The target was cytidylate kinase from Halobacterium salinarum.

Target sequence: MLVTISGPPGSGKSTVASTLADHLSYEHISGGDIFRGLAEDRDLTLAEFNELAEEDPQIDKDLDRRLRETARGRDDIVLESRLAGWMAGEYADIKIWLDAPMSVRARRIAEREDKTPAAARAETEAREESETQRYEEYYAIDFDDITIYDLSVNTARWGPDAVTDIVLDAVDAYQAERDEGPTPIENVRYQF

Starting minibinder sequence: SERAERTLRGLLSFLERIAQSPNPEKAAFAAGMSQRASYFKDLGLTAEEILEIAGRYFARNYEALKLFWDDPGDLAELASFFQ

The predicted pose of the binder on its target:
């Protein structure tokens, strides 16, 4: 089965994805793993690959293409990335969105990165706005449309272990014979 | 590692302070670097990987290093993260 875990910065998606993968005996593939794989394919270090990526906007598209190719060609994985649900599309069995209010996410990021909540908020808002615009321009994705996800969780409402348990229970409850179909992912320009 | 994580947090805290510089080019550069490092952390790169990327950038980008020549303390602190 292919499960996607997506969410904004500070949503807790990496921890949930790792624990879910361990529970299912699946591989956890992060956005970082995709980035490393592209660097390896080009026989570059990560530092060299990033230097190339900063000069060539096609590299961002190559990352997104690899995300979709991974979803198409792999099974028994938890694919974790902000864009994983959109890129996996019809290849995902279950698409999960993990969110939290910006004020909560800013505090989590600030503590983790040793910066003020105001700085974390400003930085995160700027990044999210830029990425949302890019995803619409490149792929015709309305990134704010969370209806494509089969489960959405406000991770601020529970402790981290309880959020993970909710996600595990939802995945474990899935029955293919009772599935009347996912929300279709339509009008996406998968052009890389 | 815990050591690399502490070093990365130190770099990010330093960059936040520099982002408050009255020099707009230095401030904008620091803000951009902080955003890029935070992106890599969210992506799931390790602290070691992020520090290696940042270290190569400064080693190869003389124009970026020039922004820190106005304050020997800032330059020394920047260098301390890449030993």
């Amino acid at each position: 089965m292919l499960v996607t875990i997506s969410g904004p910065p500070g949503s807790g998606k990496s921890t949930v994805a790792s624990t879910l993968a361990d529970h299912l005996s699946y591989e956890h593939i992060s956005g970082g793993d995709i980035f490393r794989g592209l660097a390896e394919d080009r026989d570059l270090t990560l530092a060299e690959f990033n230097e190339l990526a900063e000069e060539d906007p096609q590299i961002d598209k190559d990352l997104d293409r690899r995300l979709r190719e991974t979803a198409r060609g792999r099974d028994d994985i938890v694919l974790e990335s902000r864009l994983a649900g959109w890129m996996a599309g019809e290849y995902a069995d279950i698409k999960i969105w993990l969110d939290a209010p910006m004020s909560v996410r800013a505090r989590r990021i600030a503590e983790r990165e040793d910066k003020t909540p105001a700085a974390a908020r400003a930085e995160t808002e700027a990044r999210e706005e830029s990425e949302t615009q890019r995803y619409e321009e490149y792929y015709a994705i309305d990134f704010d449309d969370i209806t494509i996800y089969d489960l959405s969780v406000n991770t601020a409402r529970w402790g981290p272990d309880a959020v993970t348990d909710i996600v595990l229970d939802a995945v474990d409850a899935y029955q293919a014979e009772r599935d009347e179909g996912p929300t279709p992912i339509e009008n996406v320009r998968y052009q890389f | 590692s815990e050591r690399a994580e502490r070093t990365l947090r130190g770099l990010l805290s330093f960059l936040e302070r520099i982002a408050q510089s009255p020099n707009p080019e230095k401030a904008a550069f620091a803000a951009g670097m902080s955003q890029r490092a935070s992106y890599f952390k969210d992506l799931g790169l390790t602290a070691e990987e992020i520090l290696e990327i940042a270290g190569r950038y400064f080693a190869r980008n003389y124009e970026a290093l020039k922004l820190f020549w106005d304050d020997p303390g800032d330059l020394a602190e920047l260098a301390s993260f890449f030993q």

All structures here were computed, so every effect on binding is a prediction rather than a measurement.

The first candidate carried R9→H in the binder's first helix, where arginine lay against target D114. In the model, this appeared to impair binding. Histidine met target R112 instead, hydrogen-bonding to its backbone, while binder E16 lost its hydrogen bonds to target T116. The shorter side chain may have shifted how the helix sat on this target loop.

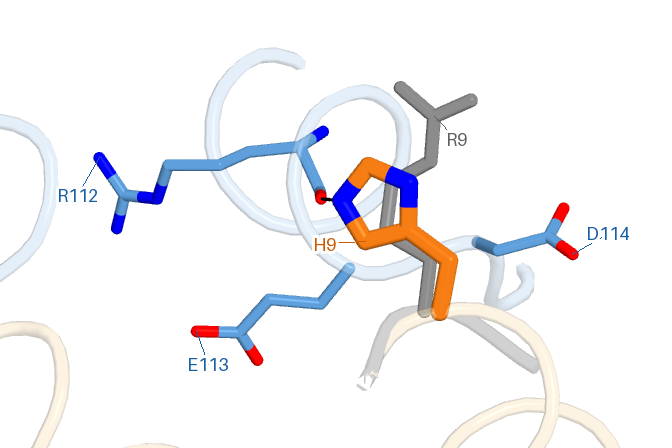
R9→H beside target R112, E113 and D114, with the old side chain gray, the new one orange and target residues blue. In every panel, a dashed line is a polar contact in that particular model; the text follows the consensus of the predictions, so the two can differ.

D42→M, in the second helix, replaced an aspartate that touched target P9 and formed salt bridges with target K13 and R127. Against the incumbent, still the starting design, predicted binding was far weaker. Methionine contacted target P9 and R82 but could form neither bridge, which probably left a positively charged site without its counter-charge.

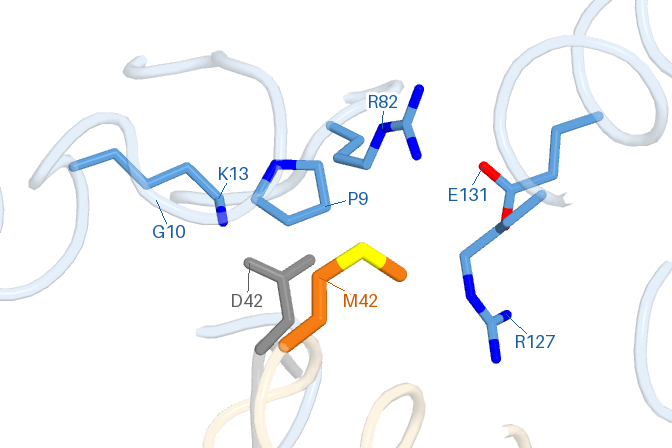
D42→M among target P9, K13, R82 and R127.

D42→E lengthened that same salt-bridging side chain by one carbon. Binding was expected to hold roughly level. Glutamate kept target P9 and K13, bridged to R112 in place of R127, and hydrogen-bonded to the G10 backbone. Set beside methionine, this suggested that charge mattered more than exact length. The incumbent kept aspartate.

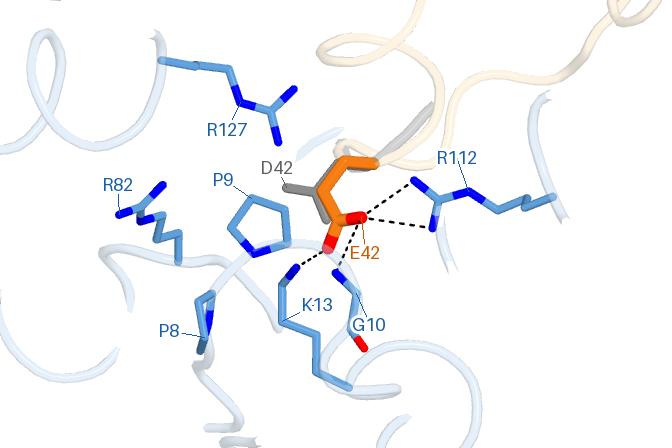
D42→E among target P9, G10, K13, R112 and R127.

F40→L removed a second-helix ring that rested on target F35 and N50. The computed affinity trailed the incumbent's by a wide margin. The binder could not be placed reliably, so no new contacts could be read. Lost ring packing may have been more than this version of the interface could absorb.

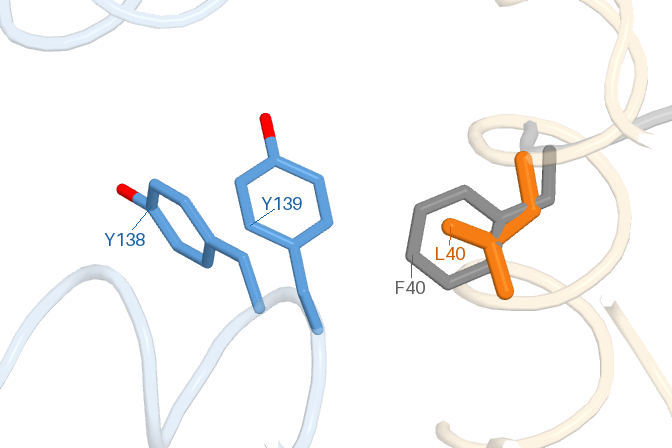
F40→L near target Y138 and Y139, with the old binder laid onto the new pose.

L12→Q put an amide where a first-helix leucine touched target E113. The candidate was expected to bind about as well as the incumbent and was not kept. Glutamine hydrogen-bonded to target E113 and reached K115, but binder Q35 and S38 lost hydrogen bonds to target E123, perhaps cancelling the gain.

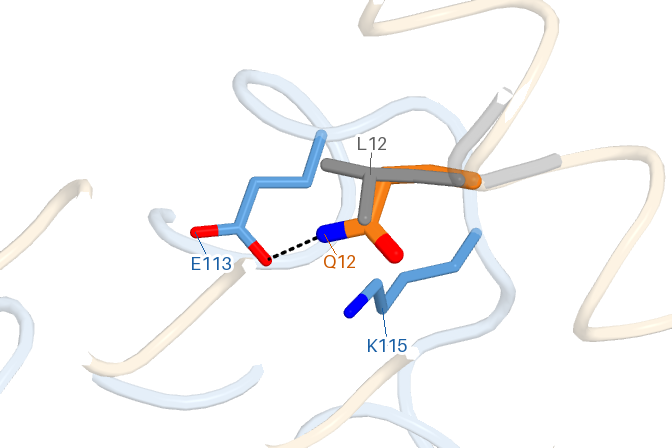
L12→Q beside target E113 and K115.

L12→F exchanged that leucine next to target E113 for an aromatic ring. Once it was introduced, the modeled binder became tighter, and this candidate became the incumbent. Phenylalanine lay against both E113 and K115 of the target. Since glutamine had also reached both, the likely advantage was a broad nonpolar face covering the carbon stems of those charged side chains.

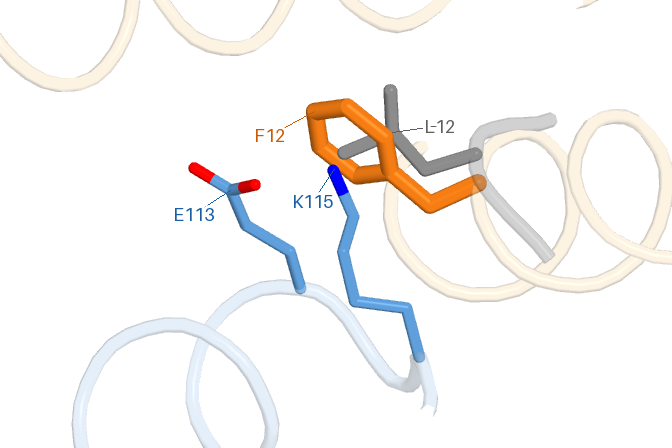
L12→F beside target E113 and K115.

Q35→A shortened a second-helix glutamine that only grazed target E123, A126 and R127. As modeled, it enhanced binding, and it was carried forward with L12→F. Alanine settled against target E123 and hydrogen-bonded to it through the backbone. A small, helix-favoring residue plausibly let this part of the binder sit more snugly.

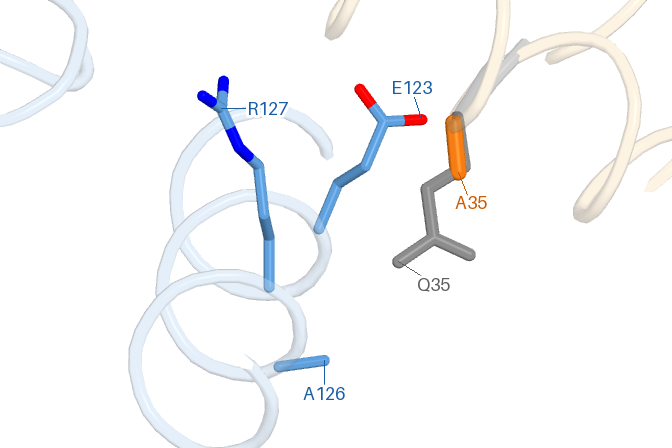
Q35→A near target E123, A126 and R127.

R9→D reversed the charge of an arginine that now hydrogen-bonded to the backbone of target E111 and R112. Compared with the incumbent, the prediction was weaker binding. Aspartate made neither bond and sat near the similarly charged target D114. Repulsion probably contributed, although the histidine result suggested that arginine's reach mattered too.

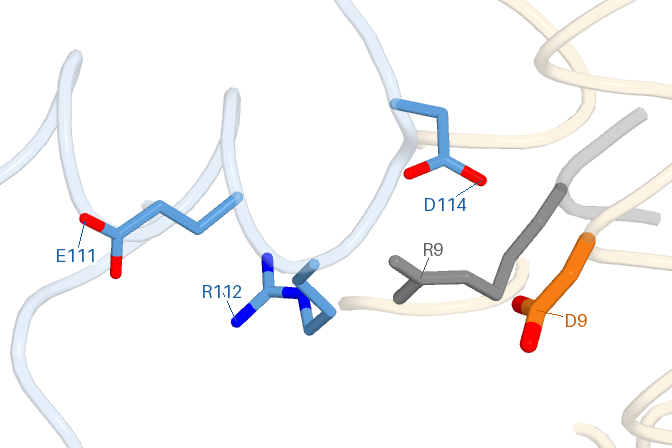
R9→D near target E111, R112 and D114.

E16→Y altered a first-helix glutamate that contacted target K115, T116 and A119, with hydrogen bonds to the side chain and backbone of T116. The model expected binding to stay about the same, and glutamate was retained. Tyrosine touched the same residues and kept the side-chain bond, which suggested that negative charge was dispensable here.

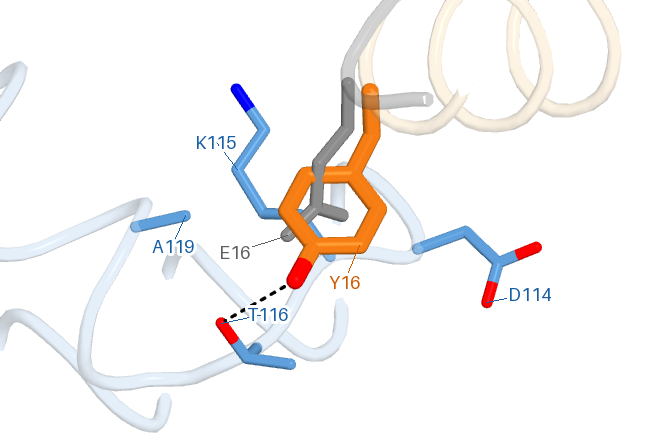
E16→Y beside target K115, T116 and A119.

F40→L was then tried on the incumbent carrying L12→F + Q35→A, where the ring still met target F35 and N50. This time the computed affinity roughly equaled the incumbent's, and the change was not adopted. Leucine kept target F35 but lost N50, while binder L45 gained contact with target F35. The two retained changes may have steadied the interface enough to tolerate leucine, though neither was isolated as the cause. The cost of a change evidently depended on the surrounding sequence.

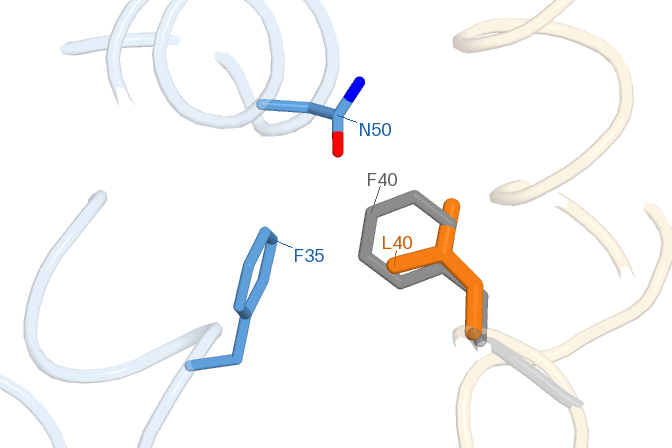
F40→L beside target F35 and N50.

L45→Q introduced a polar side chain into the loop after the binder's second helix, where leucine contacted target G32 and R36. Given this change, binding was expected to fall far short of the incumbent's. No dependable binding arrangement emerged, so contacts could not explain the result. One possibility was that the loop needed a nonpolar residue to stay seated.

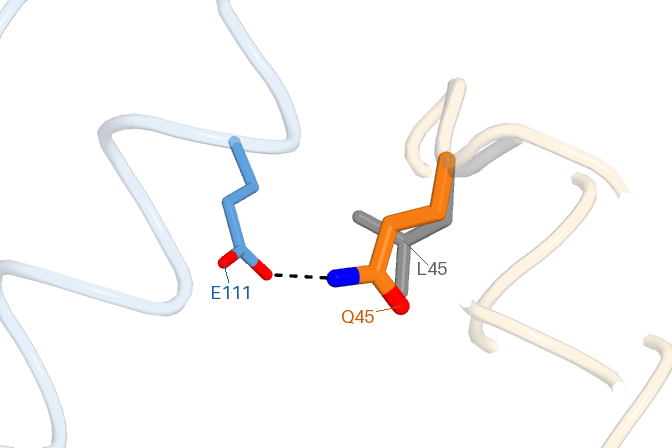
L45→Q near target E111, with the old binder laid onto the new pose.

F12→E substituted an acid for the ring lying across target E113 and K115. With it in place, the candidate became a weaker binder in the model. Glutamate lost target K115 and brought its charge close to E113, while binder R9 and E16 lost hydrogen bonds to the target backbone. Reduced packing and repulsion could both have contributed.

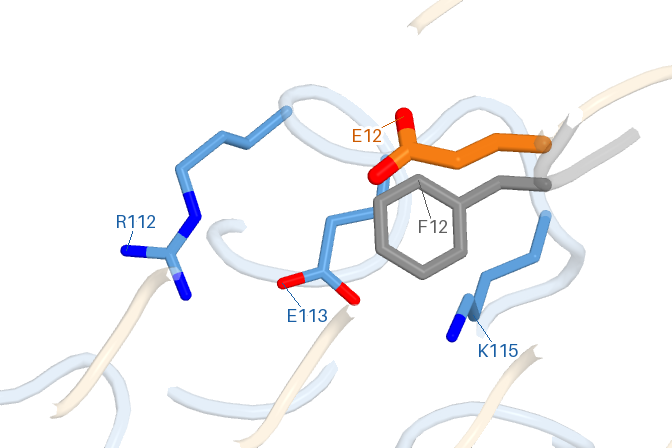
F12→E near target R112, E113 and K115.

E49→F, in the third helix, replaced a glutamate that formed a salt bridge with target R36 and touched target L46. The modeled change appeared to impair binding. The ring contacted target F35 and L46, but the bridge was gone, as was the hydrogen bond from binder G44's backbone to target R36. Binder L43 also lost packing against target G32 and F35. The new nonpolar contact apparently did not repay those losses.

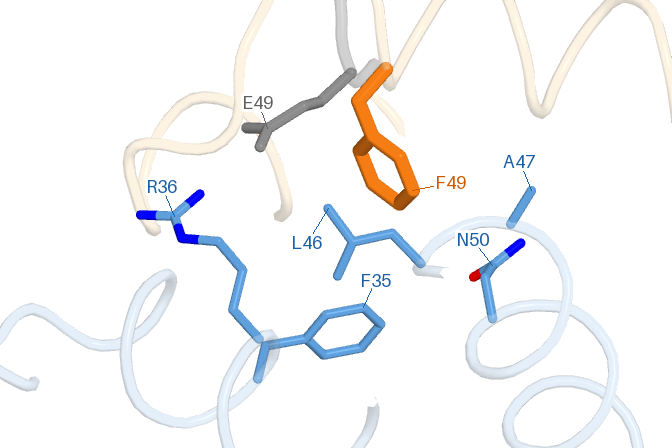
E49→F among target F35, R36 and L46.

Y39→Q changed a second-helix tyrosine that leaned on target R127. Candidate and incumbent were predicted to be about equivalent, and tyrosine stayed. Glutamine still lay against target R127, suggesting that this contact did not require a ring.

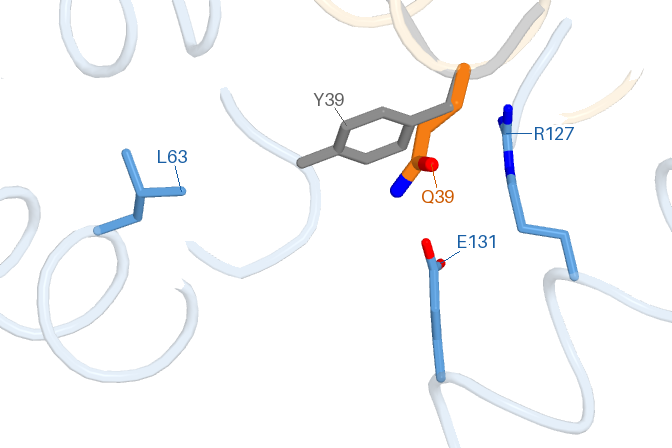
Y39→Q near target L63, R127 and E131.

Y57→T shrank a third-helix tyrosine that rested against target E54. The model expected binding to rise slightly, and the change was kept. Threonine merely brushed target N50, so the contacts offered no clear reason for the small gain.

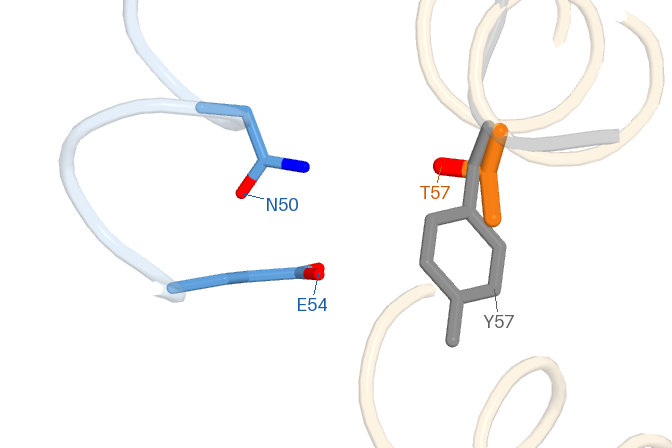
Y57→T near target N50 and E54.

The best design overall carried L12→F + Q35→A + Y57→T. It had a confidently modeled interface and was predicted to bind far better than the starting design.

Final sequence: SERAERTLRGLFSFLERIAQSPNPEKAAFAAGMSARASYFKDLGLTAEEILEIAGRTFARNYEALKLFWDDPGDLAELASFFQ

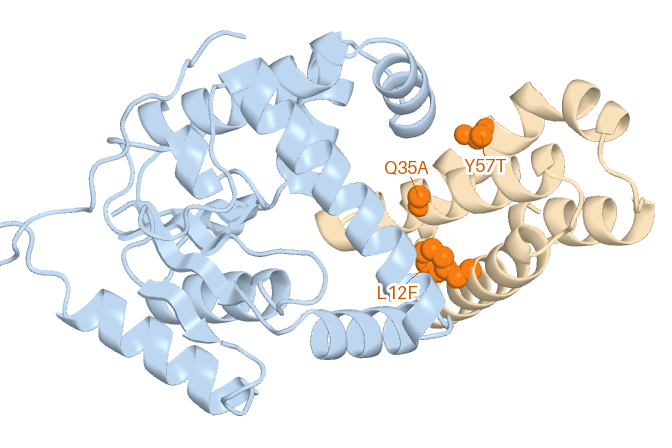
The final complex, with the target pale blue, the binder pale orange and the side chains from L12→F + Q35→A + Y57→T as orange spheres.

Taken together, the predictions favored a binder that met the target's charges precisely. They called for an acid at binder position 42, facing target K13 and nearby arginines, glutamate at 49 opposite target R36, and arginine at 9 reaching the backbone of target E111 and R112. For packing, they favored an aromatic ring at binder position 12, a small residue at 35 and leucine at 45. Phenylalanine was the safer choice at 40, threonine had a slight edge at 57, and positions 16 and 39 tolerated the replacements tried. Binder L43, I53, R56 and R60 also lined the interface but were never varied. The predictions disfavored trading the salt bridges at 42 or 49 for nonpolar contact, shortening the side chain at 9, putting a polar amide at 45, and placing acids at 9 or 12, beside the target's acidic D114 and E113.